# A nanobody against the ribonuclease P protein of Geothermobacter hydrogeniphilus

The nanobody covers a two-part surface on the protein component of Geothermobacter hydrogeniphilus ribonuclease P: a loop at the amino terminus and an adjoining helical face that mixes charged and hydrophobic side chains. All structures and outcomes here are model predictions, plausible but untested by experiment.

Target sequence: MTESLVGRRGQTFPAAHRLKNRQDFLQCKKMGRKVHTSHFLIFIEQHQRPGPSRLGLTVSRKVGNAVVRNRVKRLVREFFRTRYHQLAANCSYSVIAKRNAGEIEFEDLCCQLQVILKQ

Starting nanobody: QVQLQESGGGLVQAGGSLRLSCAASGRTSGILEMGWFRQAPGTEREFVAAINVFTLATYYADSVKGRFTISIDKAKNTVYLQMNSLKPEDTAVYYCAALALLRSGRTKIYWGQGTQVTVSS

Backbone model:
Amino acid sequence: MTESLVGRRGQTFPAAHRLKNRQDFLQCKKMGRKVHTSHFLIFIEQHQRPGPSRLGLTVSRKVGNAVVRNRVKRLVREFFRTRYHQLAANCSYSVIAKRNAGEIEFEDLCCQLQVILKQ
Amino acid sequence: QVQLQESGGGLVQAGGSLRLSCAASGRTSGILEMGWFRQAPGTEREFVAAINVFTLATYYADSVKGRFTISIDKAKNTVYLQMNSLKPEDTAVYYCAALALLRSGRTKIYWGQGTQVTVSS
Repeated sequence: MTESLVGRRGQTFPAAHRLKNRQDFLQCKKMGRKVHTSHFLIFIEQHQRPGPSRLGLTVSRKVGNAVVRNRVKRLVREFFRTRYHQLAANCSYSVIAKRNAGEIEFEDLCCQLQVILKQ
Repeated sequence: QVQLQESGGGLVQAGGSLRLSCAASGRTSGILEMGWFRQAPGTEREFVAAINVFTLATYYADSVKGRFTISIDKAKNTVYLQMNSLKPEDTAVYYCAALALLRSGRTKIYWGQGTQVTVSS
């Protein structure tokens, strides 16, 4: 859940733009190209069929306890809340937090995730 | 943990201009958005303008669009509100606001003390 001064509380990354099931995550990992950053591993799968960009987020228990994992999830979701339109259509993105991501600051996260956005 | 200090308010004649400033101090690295709200006596505080610190996207209330411009100097952690073509209806206390990301990952809105803007006929 993300707040904004503009007053659209709870404005979130739309459901149509989310990877939701295990098969979609596994396919993206198998078929997608890989991008490494300091704190994230990202798989990007180009689809032949038309469709919106889709993004999935994995923050496993190796990252930390529930409080730490939820923090990382909130930071990644905040980054994409205002930027998901810059993801390429017809692509799936699987963003996986690395073990060391629990301590990440938002500014550094933005620099790292910027690389998957269209320029 | 975030302190906001407004300045630049005052008395101005209708049609005139003022520039408000808001300097942020303390834990500024967590600030996601900065903006301005205003409150006239007997009314609720209303949104005026906001800027996303990272994307620099700007947002305005319909009542000020085209007359007010929000901008930011990130090096100084300072947001500005350039107010042009002022009307008596713009008379209010103007509050700086910052949406900050806490260490928990939750957000909180911090407020300044406010600066009075009075637009006379």

Numbering is sequential along each chain, without an antibody numbering scheme. Binder E33 hydrogen-bonds to target S4 and the L5 backbone and forms a salt bridge with target R81. Binder F37, A50, A97, L99 and I109 surround target L5, while binder L32, F54 and L101 meet target F106.

1. T55N, R103P and I109T are combined. In the binder, T55 of CDR2 rests against target R83; in CDR3, the R103 backbone hydrogen-bonds to target R71 and I109 touches target L5. The variant ranks worse than the starting design. It has no reliable pose, so no single substitution can be blamed.

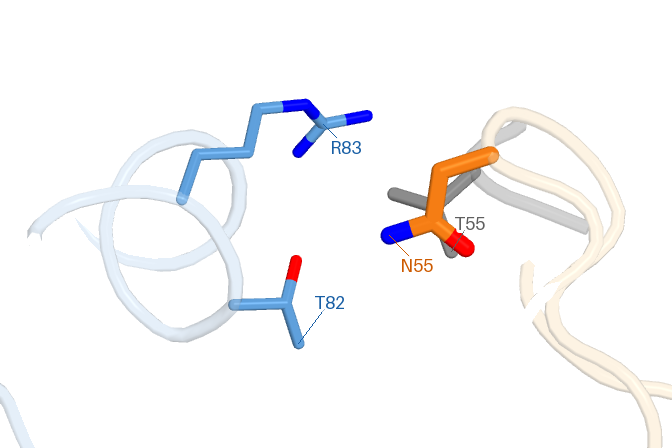
T55N near target T82 and R83, overlaid on the earlier pose, with the old side chain gray, the new one orange and target residues blue. These views use one predicted model apiece and draw its polar contacts as dashes; only those that persist from model to model count as bonds in the text.

2. The next variant carries R27Q, A97M and R103D. Binder R27 in CDR1 grazes target E105, A97 in CDR3 contacts target L5, and R103 makes its backbone bond to target R71. The calculation disfavors the set and leaves the pose uncertain. Methionine may crowd L5, or the lost positive charges may matter.

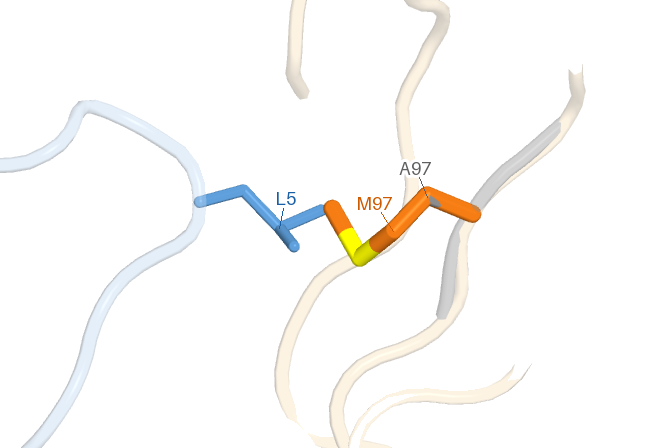
A97M beside target L5, overlaid on the earlier pose.

3. T55N is tested alone, replacing the threonine that lies against target R83. It is predicted to be deleterious. No dependable pose emerges, and a cost from losing threonine's methyl group in this setting remains conjecture.

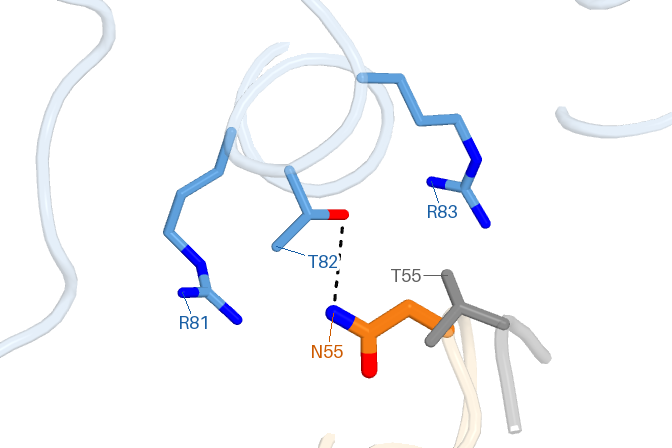
T55N with target R81, T82 and R83.

4. L32W, E33W and F54I alter CDR1 and CDR2. Binder L32 touches target E78 and F106, E33 engages target S4, L5 and R81, and F54 meets target F106 and E107. The variant is predicted to bind more weakly. Its placement is unresolved; tryptophan cannot reproduce the glutamate's salt bridge, but the added bulk could also be responsible.

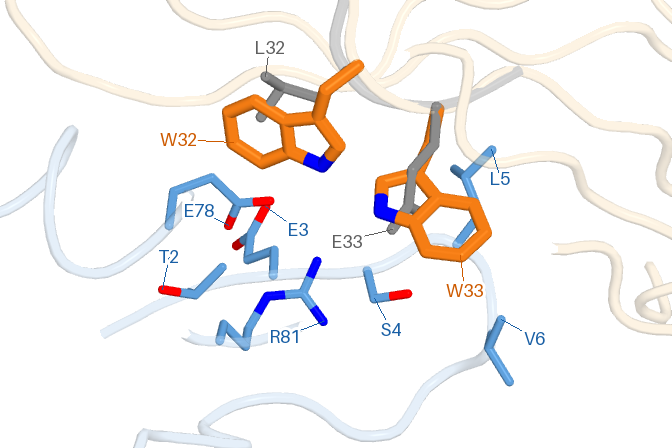
E33W and L32W near target S4, L5, E78 and R81, overlaid on the earlier pose.

5. R106Q removes a CDR3 charge from an arginine that lies against target R74, itself positive. The substitution is computed to be unfavorable, with no trustworthy pose. Contact along the long arginine side chain may be worth more than relief from repulsion.

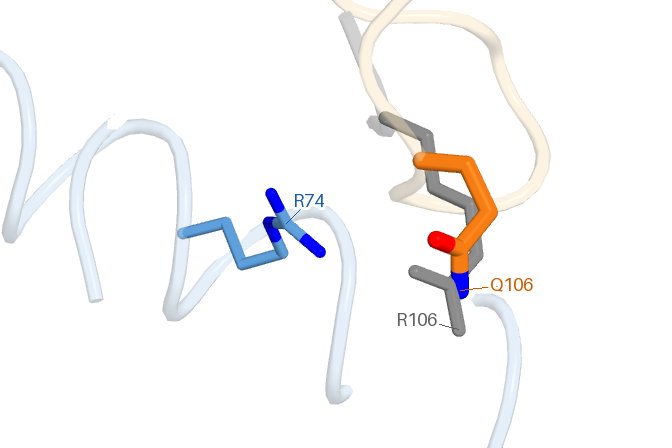
R106Q beside target R74.

6. L32T shortens the CDR1 leucine that contacts target E78 and F106. This variant ranks worse, leaving the starting design as the running best. The pose is uncertain, but a small polar residue probably covers the aromatic ring less well.

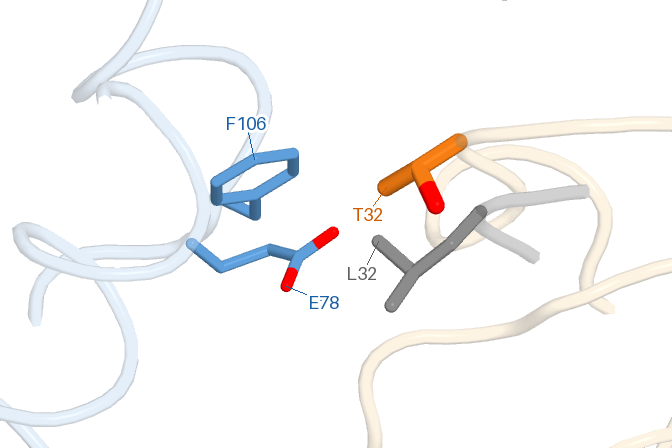
L32T with target E78 and F106.

7. T107K replaces a CDR3 threonine that only brushes target E3. The variant is predicted to bind far more tightly and becomes the running best. The lysine forms salt bridges with target E3 and E78 and hydrogen-bonds to the E3 backbone. Linking acidic groups on the loop and the helix apparently outweighs the nearby positive charge of target R81.

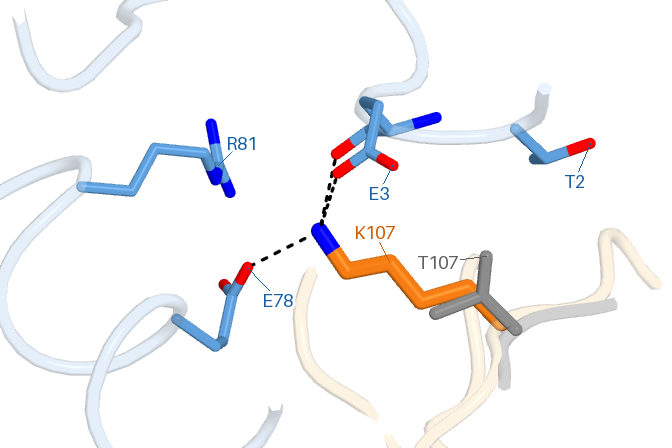
T107K among target T2, E3, E78 and R81.

8. L99Y puts a ring in CDR3 where leucine contacts target S4 and L5. The calculation disfavors it. Tyrosine also reaches target E3, and binder K107 gains a backbone hydrogen bond with target T2, but binder E33 loses its hold on target S4 and binder F47 leaves target V6. The larger side chain may displace the loop.

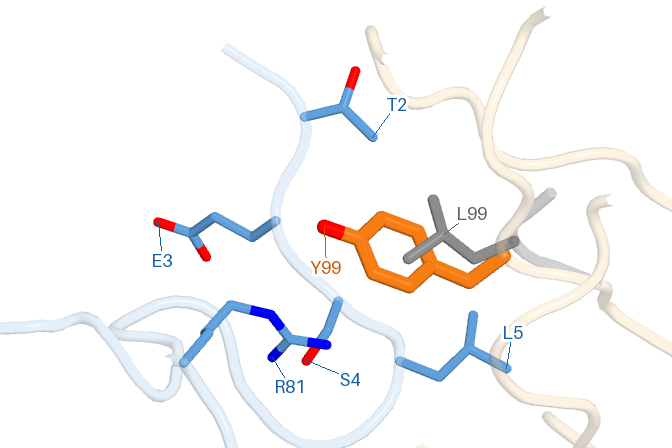
L99Y with target T2, E3, S4, L5 and R81.

9. N52S shortens a CDR2 asparagine in marginal contact with target R81 and T82. It is predicted to be neutral and is not kept. Serine makes no persistent contact, so little seems to be gained or lost.

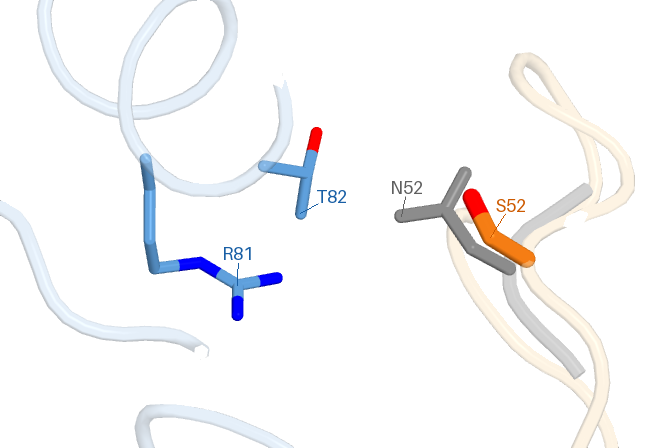
N52S near target R81 and T82.

10. L99H offers a smaller ring than tyrosine in place of the leucine against target S4 and L5. The variant ranks about level with the running best, which stays. Histidine extends to target T2 and E3 and leaves the contacts of binder E33 intact, while binder T55 loses target R83. These changes may offset one another.

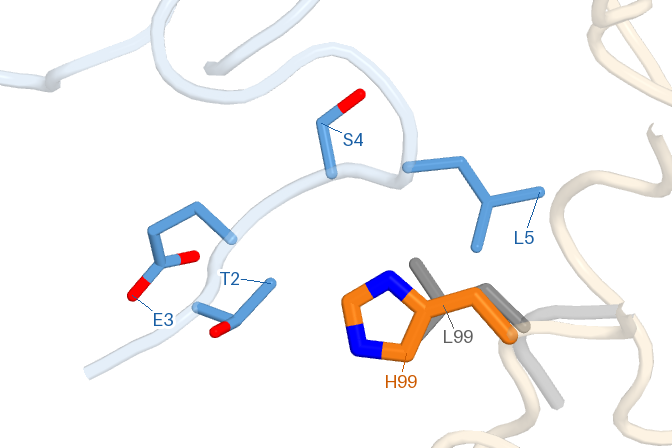
L99H along target T2, E3, S4 and L5.

11. Y59W enlarges the CDR2 aromatic residue resting on target V6. The substitution is computed to be favorable and joins T107K in the running best. Tryptophan keeps the same partner; its broader ring may cover the loop better, though the contacts do not establish why it helps.

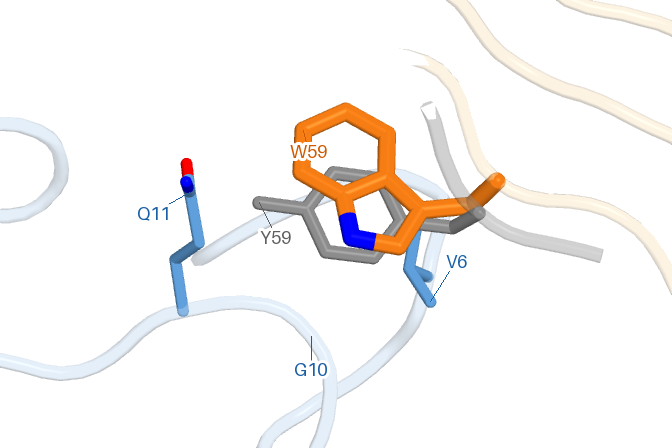
Y59W with target V6, G10 and Q11.

12. L99Y is now tried alongside W59, again replacing the leucine at target S4 and L5. Predicted binding is weaker. Tyrosine hydrogen-bonds to the target T2 backbone, but binder E33 loses its packing with target S4, and binder K107 shifts from target E3 toward E78. The new bond seems to come at the expense of established contacts.

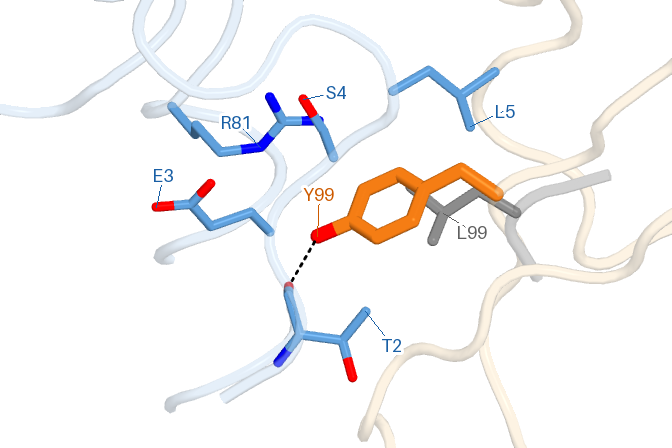
L99Y with target T2, E3, S4, L5 and R81.

13. T55N, L99Y and L101M are combined. Binder T55 touches target R83, L99 touches target S4 and L5, and L101 in CDR3 touches target L75 and F106. The variant ranks far worse. N55 hydrogen-bonds to target Q11, Y99 adds target E3 and M101 adds target E78, yet binder E33, F54 and R106 lose packing with target S4, E107 and R74, respectively. The damage cannot be assigned to one substitution.

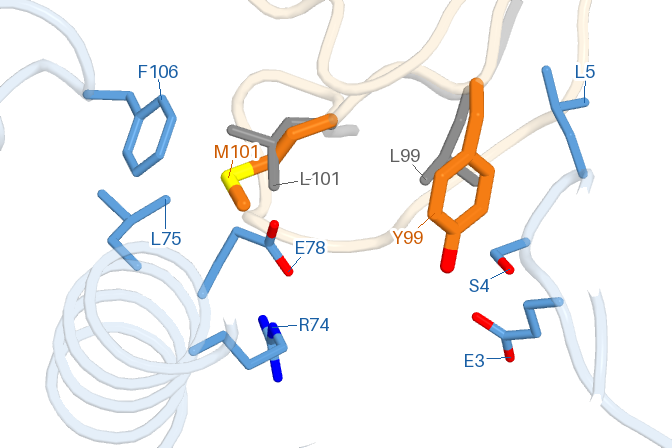
L99Y and L101M with target E3, S4, L5, L75, E78 and F106.

14. N52S accompanies T55N and L99Y. Binder N52 skims target T82, T55 meets target R83, and L99 lies along target S4 and L5. The combination is predicted to be neutral and is set aside. N55 hydrogen-bonds to target Q11, and binder Y99 and W59 bond to the backbone of target T2 and R9, respectively. Binder E33 loses its S4 packing and its R81 salt bridge, so gains around CDR2 may be balancing a cost of the tyrosine.

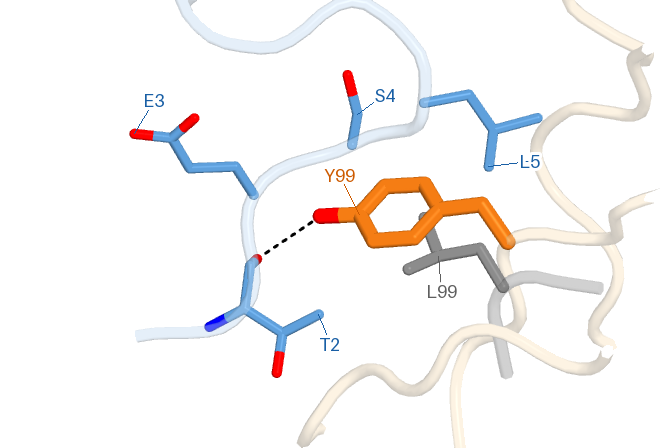
L99Y beside target T2, E3, S4 and L5.

15. S29F places a large hydrophobic group at a CDR1 position with no lasting target contact. It is disfavored by the calculation. Phenylalanine finds no steady partner either, so the contacts leave the result unexplained.

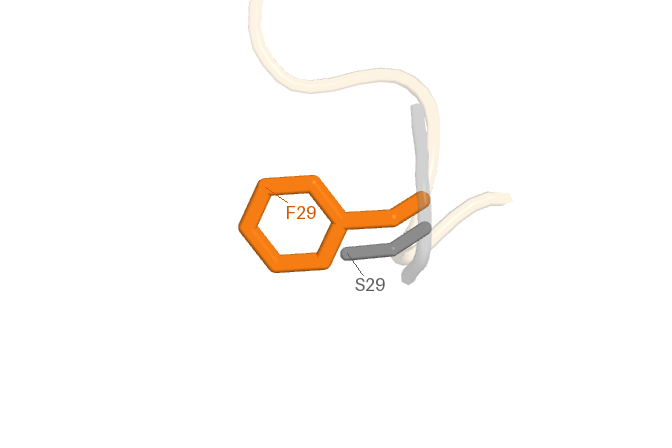
S29F, with no target residue near enough to be drawn.

16. S29F, N52S and T55N are made together. Binder S29 has no stable partner, N52 grazes target T82, and T55 lies against target R83. The set is predicted to be beneficial and becomes the running best. F29 now nestles against target F106, E107 and C110, while binder F54 moves from target F106 and E107 to R83. S52 and N55 both hydrogen-bond to target Q11, N55 also bonds to the target T82 backbone, and binder W59 bonds to the target R9 backbone. None of the three helped alone in the backgrounds tested, which suggests cooperation: the shift of F54 may open room for F29.

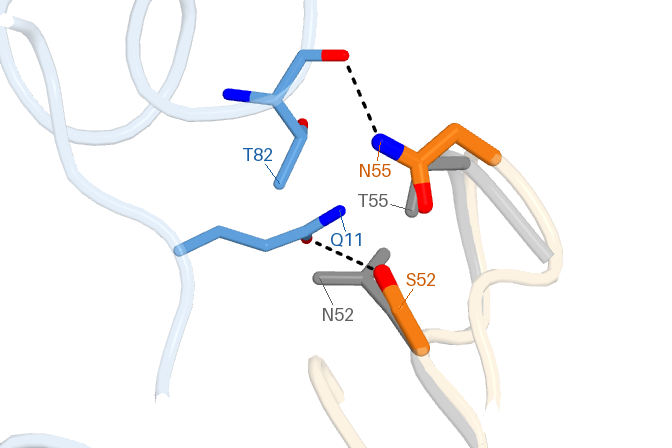
T55N and N52S with target Q11 and T82, the old binder overlaid on the new pose.

The best design overall carries S29F, N52S, T55N, Y59W and T107K. It ranks far better than the start, and its interface is predicted with confidence.

Final nanobody: QVQLQESGGGLVQAGGSLRLSCAASGRTFGILEMGWFRQAPGTEREFVAAISVFNLATWYADSVKGRFTISIDKAKNTVYLQMNSLKPEDTAVYYCAALALLRSGRKKIYWGQGTQVTVSS

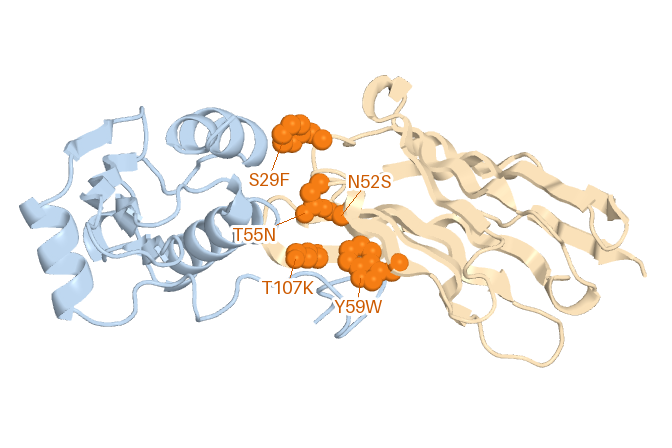
The whole final complex, with the target pale blue, the binder pale orange and side chains that differ from the start as orange spheres.

The predictions favor a binder that holds the terminal loop and the helical face together. On the loop, target L5 is enclosed by the aliphatic binder residues A50, A97, L99 and I109, and target V6 by the aromatic F47 and W59. Complementary charges link the two surfaces: binder E33 joins target S4 to R81, and binder K107, the largest predicted gain from a single substitution, joins target E3 to E78. On the helices, the calculation favors retaining binder L32 at target E78 and binder R106 at target R74, with binder L101 covering target L75 and F106. Small polar residues at binder positions 52 and 55, facing target Q11, are favored as a set with phenylalanine at 29 against target F106.

The predictions argue against shortening binder L32 to threonine, replacing R106 with glutamine, or introducing F29 or N55 alone. They also discourage tyrosine at binder position 99, which adds contacts but consistently loosens binder E33 from target S4.